Engineer: The nanobody covers a patch of helix, strand and loop that includes the N-terminal end of its target, a MafI family immunity protein from Acinetobacter.

The target is: MNNILIESISIEKLKKLLNENSAHDLDIFEDVNSLVFKLDSISLETDLYEVLVYVCKIDVLSVNNLKIAYYKTIFDMDYNIIDDFFVTLMD

The starting binder is: EVQLVESGGGLVQPGRSLTLSCAASGFTSSPNAMGWYRQAPGKQRELVAAIAGGGTIYADSVKGRFTISRDNAKNSIYLQMNSLRPEDTALYYCAAAEKNSLEEYWGQGTQVTVSS

Structure prediction before any mutation:
């Protein structure tokens, strides 16, 4: 089953990021309040960070159920967020 | 065997306070993250507060009213709930997660009912 703590923390961080940045700066041209967040995956990985990390990927969907971006958070084993990426899918 | 046991729920009037407790046992080491979730009838389970690493996270609906705390010596977390509202009525669950695992553990929940 998915780790709901990691999912919940990631979604709250994503909400904060969307509140603290203009949608235009993130290349989001829809109403931020209409976006839907859907868990894509949570995994344990070592490849990019040379230590074991949790990687959580959240899809960002428009009102038309179109994936327009994703948000990735990287957690260390103490559940601190050590990195994150908001990637808008422009094409 | 891993167990999480919640306590402290009850029936209270709006504007009053309650403290919830969650005691964790059976972990090979202290849980790295713990949190409180709630589920009202007909609604999805939602985060209330979590404590992990060096920080705390609160849902917007409870910020300024609820406080999560942790006693590592007792492997316990607490939720201080002040200025309770009828919309805080829910079954409150404790959750905990271990290092190096995707596994997450849940208690059976404690009912909080806020009603006049």
């Amino acid at each position: 089953m998915n780790n709901i703590l990691i999912e919940s923390i990631s979604i709250e961080k994503l909400k904060k990021l969307l509140n603290e940045n203009s949608a235009h700066d993130l290349d989001i041209f829809e109403d931020v309040n209409s976006l839907v967040f859907k868990l894509d995956s949570i995994s344990l990985e070592t490849d990019l960070y040379e230590v074991l990390v949790y990687v959580c990927k959240i899809d960002v969907l428009s009102v038309n159920n179109l994936k327009i971006a994703y948000y990735k958070t990287i957690f260390d084993m103490d559940y601190n967020i050590i990195d994150d990426f908001f990637v808008t899918l422009m094409d | 065997e891993v167990q999480l046991v919640e306590s402290g729920g009850g029936l209270v009037q709006p504007g009053r306070s309650l403290t919830l407790s969650c005691a964790a046992s059976g972990f090979t080491s202290s849980p790295n993250a713990m949190g409180w979730y709630r589920q009202a009838p007909g609604k999805q389970r939602e985060l209330v507060a979590a404590i992990a690493g060096g920080g705390t996270i609160y849902a917007d609906s409870v910020k300024g009213r609820f406080t999560i705390s942790r006693d590592n010596a007792k492997n316990s977390i607490y939720l201080q709930m002040n200025s309770l509202r009828p919309e805080d009525t829910a079954l409150y669950y404790c959750a905990a997660a271990e290092k190096n695992s995707l596994e997450e553990y849940w208690g059976q929940g404690t009912q909080v009912t806020v009603s006049s």

How do they meet?

Analyst: All structures and outcomes here are computed predictions, with no experimental check. Numbering runs sequentially along each chain, without an antibody scheme. The binder's framework residues Tyr37, Leu47 and Trp106 lie against the target helix bearing Ile4, Leu5 and Ser8, while its CDR loops reach target Tyr54 and the loop around Tyr79.

Engineer: With that design as the reference, what does A96R+E98D do?

Analyst: Predicted affinity is lower. In the binder's CDR3, Ala96 grazes target Leu5, and the Glu98 backbone hydrogen-bonds to target Tyr54 and Tyr79. The variant has no reliable placement. Arginine may be too large here, but the two mutations cannot be separated.

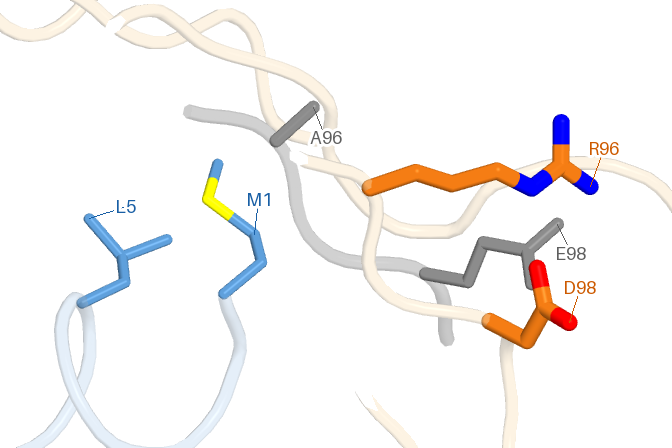
A96R+E98D near target Met1 and Leu5, with old side chains gray, new ones orange and target residues blue. Throughout, dashed lines are the polar contacts of just the one model drawn; some don't hold up in repeat predictions, and the text doesn't count them.

Engineer: And A97Y+S101M, also in CDR3?

Analyst: It is predicted to be severely damaging. Binder Ala97 rests against target Tyr79, and the Ser101 backbone bonds to target Tyr54. The new contacts are uncertain, though a tyrosine ring could crowd the space that alanine occupies.

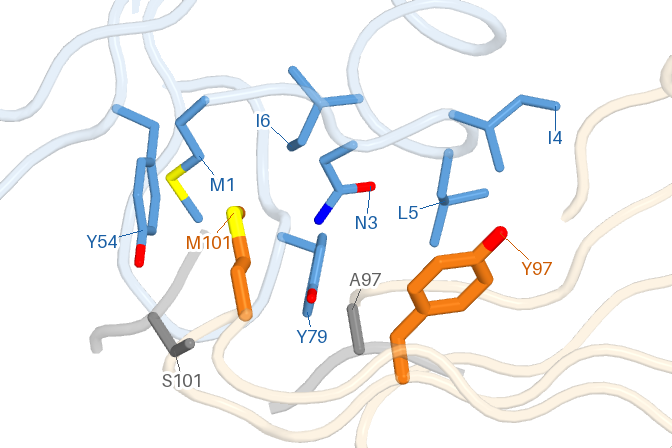
A97Y+S101M with target Leu5, Tyr54 and Tyr79.

Engineer: How does G35L+E104F fare?

Analyst: It underperforms badly in silico. Gly35 in CDR1 only brushes target Leu5, but Glu104 in CDR3 lies against target Asn3 and Ile4 and hydrogen-bonds to the Ile4 backbone. Phenylalanine cannot make that bond, and leucine adds bulk. Either might explain why no dependable pose emerges.

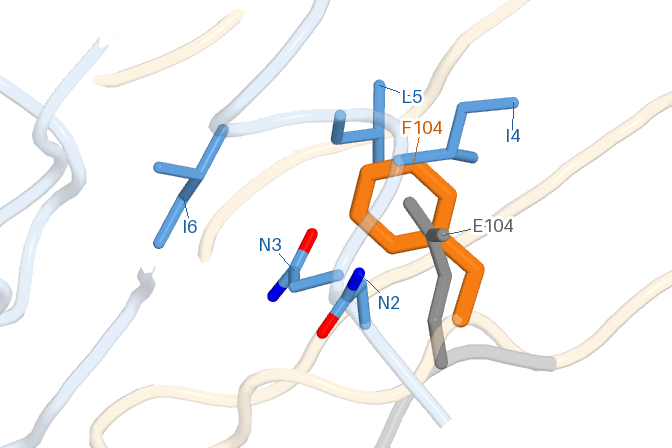
E104F laid onto the earlier design's pose, beside target Asn3, Ile4 and Leu5.

Engineer: What about A33V+G55N?

Analyst: This pair lowers predicted affinity. Ala33 in CDR1 touches target Tyr79, while Gly55 in CDR2 has no consistent partner. The variant's position is uncertain, so contacts do not explain the loss.

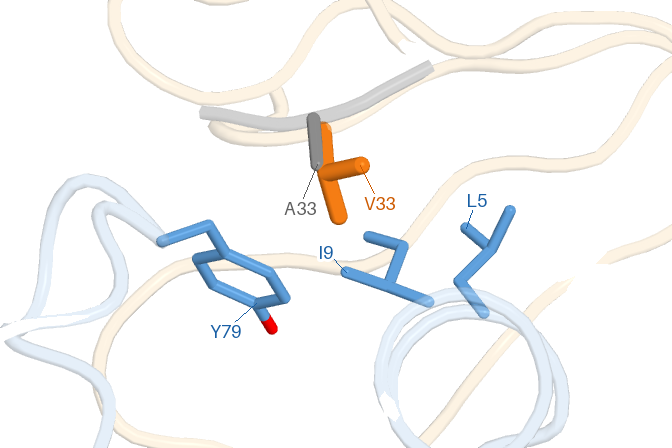
A33V with target Leu5, Ile9 and Tyr79.

Engineer: And the combination A33V+N100Y?

Analyst: It also underperforms in silico. Asn100 in CDR3 contacts target Leu52 and bonds through its backbone to target Tyr54, but the variant cannot be placed with confidence. Suspicion falls on A33V, common to both trials, although it never appears alone.

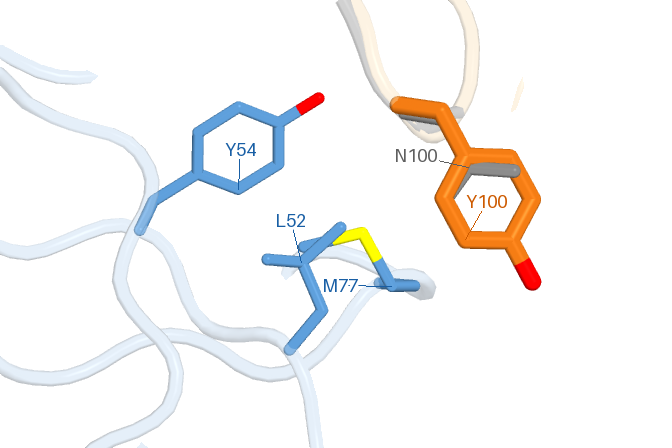
N100Y with target Leu52, Tyr54 and Met77.

Engineer: What happens with A33L+A97V?

Analyst: It is predicted to be advantageous and becomes the reference. Both binder alanines rested on target Tyr79. Leu33 keeps that contact and reaches target Leu5, Ile6 and Ile9, while Val97 touches both Leu5 and Tyr79. Together they appear to fill a hydrophobic space between the target's helix and loop. Elsewhere, binder Lys99 gains a salt bridge to target Asp78, and binder Gly53 loses its backbone bond to that residue.

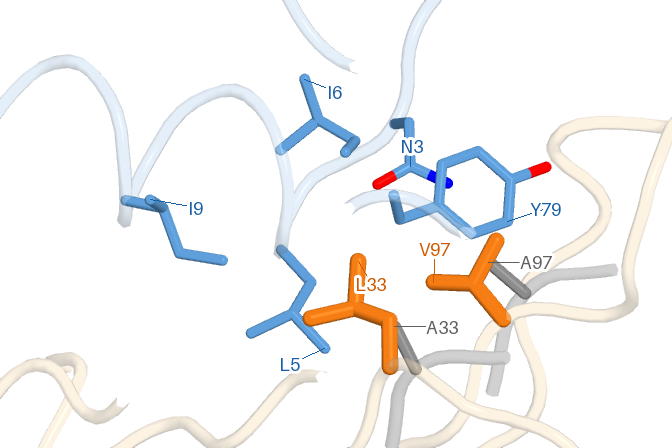
A33L+A97V with target Leu5, Ile6, Ile9 and Tyr79.

Engineer: From that reference, what does L33D+E104R do?

Analyst: Predicted affinity is much lower, and no trustworthy pose remains. Aspartate would put a charge among the hydrophobic target residues around binder Leu33. Binder Glu104 bonds to the backbone of target Ile4 and Leu5 at the start of a helix, where exposed amide groups generally favor a carboxylate over arginine. Both mutations are plausible causes.

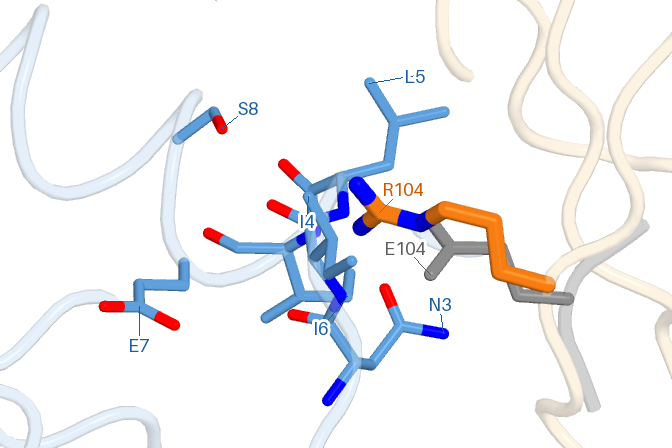
E104R laid onto the earlier design's pose, beside target Asn3 through Ser8.

Engineer: And L33Y+E104D at the same positions?

Analyst: That is predicted to be strongly damaging too, with the new contacts unresolved. Tyrosine may overfill the space that leucine occupies. Aspartate keeps the glutamate's charge but is one carbon shorter, so it may fall short of the target backbone.

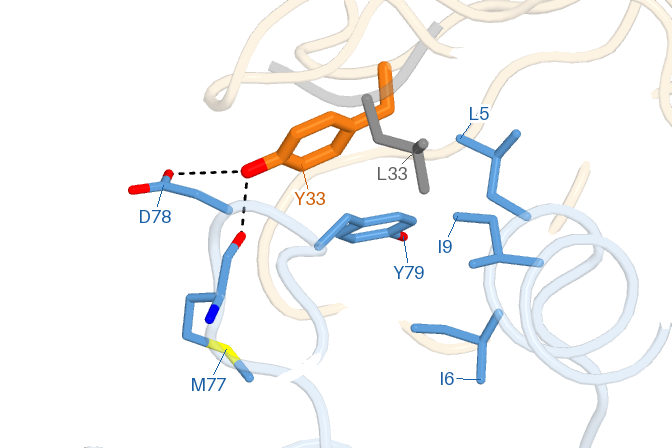
L33Y with target Leu5, Ile6, Ile9 and Tyr79.

Engineer: How does K99M+L102V compare?

Analyst: It heavily underperforms the reference in silico and has no settled pose. Methionine cannot keep the salt bridge to target Asp78. In the reference, Leu102 in CDR3 nestles among target Met1, Asn3, Tyr54 and Tyr79, which the shorter valine may fail to span.

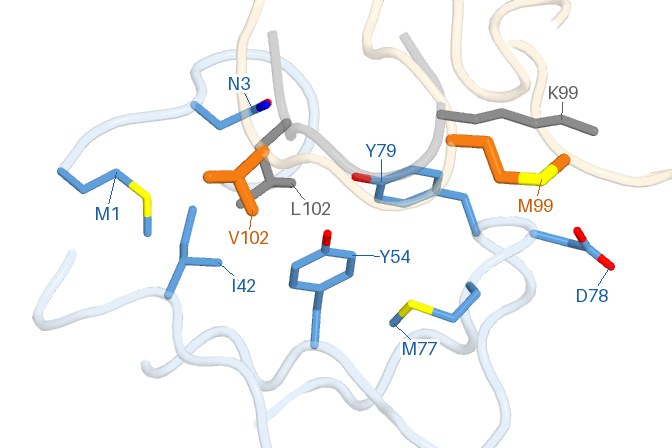
K99M+L102V with target Met1, Asn3, Tyr54, Asp78 and Tyr79.

Engineer: What about G55N+S101D?

Analyst: Predicted affinity is much higher, and both mutations join the reference. Where glycine had no stable contact, binder Asn55 lies against target Ile81 and hydrogen-bonds to its backbone. Its CDR2 neighbors engage too: Ala52 meets target Ile81, and the Gly53 and Gly54 backbones bond to target Tyr79 and Asn80, respectively. Binder Leu33 does lose contact with target Ile9. Asp101, like the serine before it, only skims target Tyr54. The contacts point to Asn55, though the trial does not isolate it, and its earlier setback may reflect the accompanying A33V or the different background.

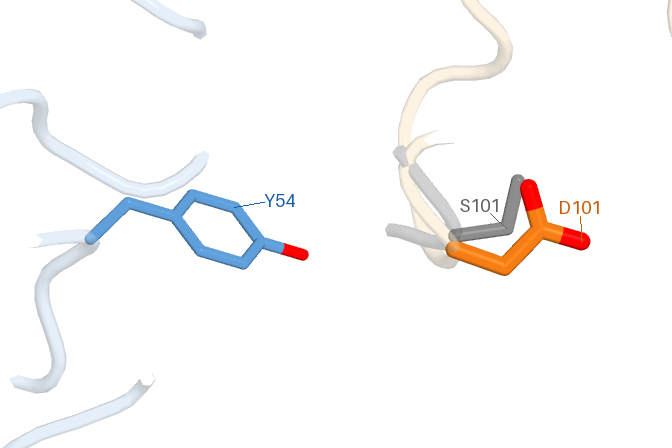
S101D beside target Tyr54.

Engineer: What does L33S+E104N do to this reference?

Analyst: It is predicted to be very damaging, leaving the binding mode uncertain. Serine is probably too small and polar to replace leucine against target Leu5, Ile6 and Tyr79. Asparagine lacks both the reach and the charge that glutamate brings to the start of the target helix.

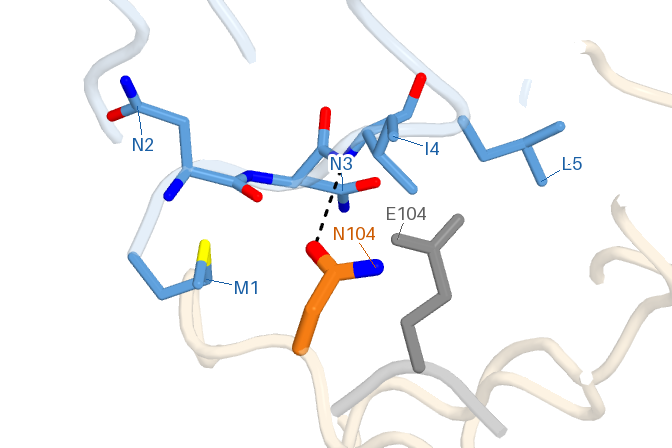
E104N with target Met1 through Leu5.

Engineer: And E98L+L102I?

Analyst: Predicted affinity is lower. Binder Leu98 keeps the bond to target Tyr79, which uses the binder's backbone. Ile102 retains target Met1, Asn3 and Tyr54 but loses its packing against Tyr79. Leucine's shape may fit better at 102, although removing the charge at 98 could also matter.

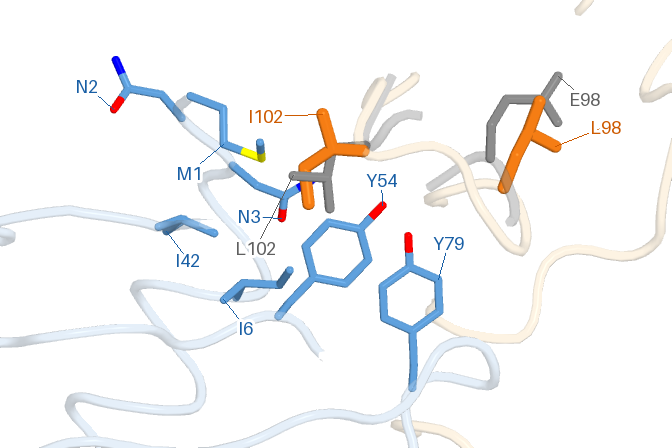
E98L+L102I with target Met1, Asn3, Tyr54 and Tyr79.

Engineer: How about N32E+I57F?

Analyst: It underperforms by a wide margin in silico, without a convincing pose. Asn32 in CDR1 sits at the fringe of target Asp78 and Tyr79, where glutamate could be repelled by the aspartate. Ile57 in CDR2 leans on target Ile9 and Glu12, and a rigid ring may fit that helix face poorly.

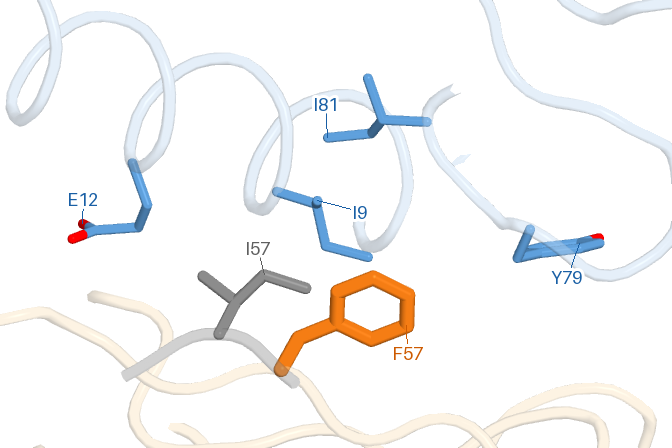
I57F with target Ile9, Glu12, Tyr79 and Ile81.

Engineer: What comes of A50Y+L102G?

Analyst: Predicted affinity is far lower, and the variant's contacts are unclear. Ala50 in CDR2 touches target Ile9, perhaps with no room for tyrosine. Glycine at 102 removes the whole side chain that sat among target Met1, Asn3, Tyr54 and Tyr79.

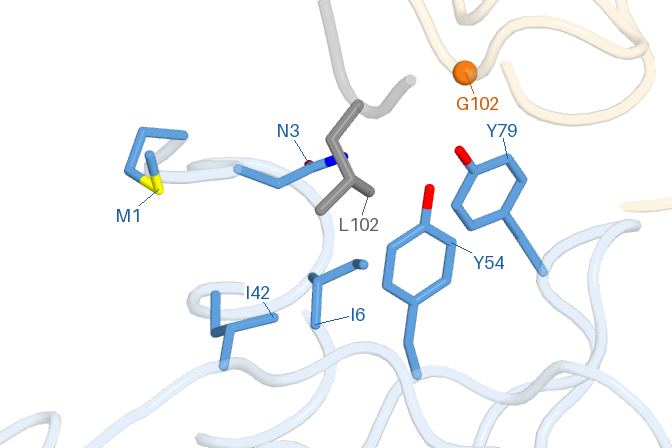
L102G with target Met1, Asn3, Tyr54 and Tyr79.

Engineer: And G53D+D101S?

Analyst: The pair is predicted to be highly damaging. Binder Asp53 bonds to target Asn80, replacing glycine's backbone bond to target Tyr79. Around it, binder Ala52 loses its contact with target Ile81, and binder Gly54 and Asn55 lose their hydrogen bonds. The restored Ser101 makes only glancing contact. Disruption of CDR2 seems the likelier cause, but a contribution from losing Asp101 cannot be excluded.

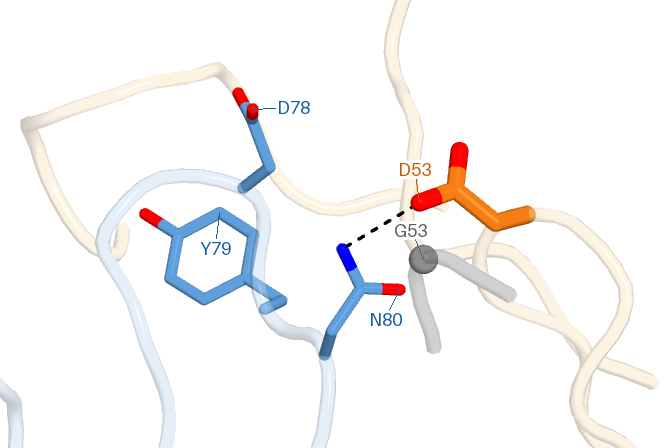
G53D with target Asp78, Tyr79 and Asn80.

Engineer: What does I57Q+Y58N do?

Analyst: It underperforms in silico. Binder Gln57 gives up isoleucine's contacts with target Ile9 and Glu12, instead touching target Lys13 and hydrogen-bonding to Lys16. Binder position 58 stays peripheral. The new polar contact may not repay the lost hydrophobic packing.

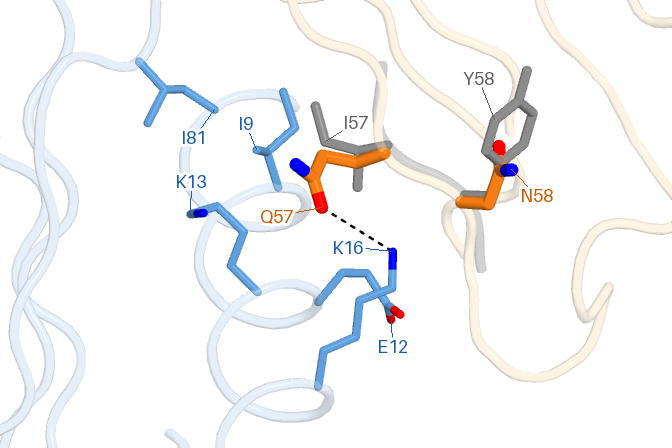
I57Q+Y58N with target Ile9, Glu12, Lys13 and Lys16.

Engineer: Which design is best overall?

Analyst: The one carrying A33L+G55N+A97V+S101D, which far outperforms the start in silico and has a confidently predicted interface.

Its sequence is: EVQLVESGGGLVQPGRSLTLSCAASGFTSSPNLMGWYRQAPGKQRELVAAIAGGNTIYADSVKGRFTISRDNAKNSIYLQMNSLRPEDTALYYCAAVEKNDLEEYWGQGTQVTVSS

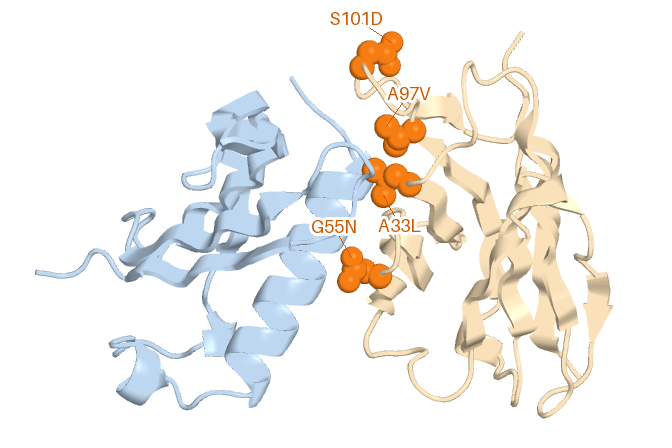
The whole final complex, with the target pale blue, the binder pale orange and the side chains that differ from the start as orange spheres.

Engineer: What does this target want from a binder?

Analyst: The predictions favor medium-sized aliphatic side chains around target Tyr79: binder Leu33 and Val97 bridging to target Leu5, and binder Leu102 reaching target Met1 and Tyr54. Along the target helix, they favor keeping the binder's Ala50 and Ile57, with the long, acidic Glu104 bonding to the backbone at its start. Binder Tyr37, Leu47 and Trp106 also cover that helix, though no trial varies them.

At the target loop from Asp78 to Ile81, the favored binder offers Lys99 for a salt bridge, glycines at 53 and 54 for backbone bonds, and Asn55 for a hydrogen bond to the target backbone.

The predictions disfavor aromatic rings at binder positions 33, 50, 57 and 97, polar residues at 33 and 57, aspartate at 53, shorter or differently branched side chains at 102, and every replacement tried for Glu104. Because all mutations come in pairs, each of these single-position preferences remains an inference.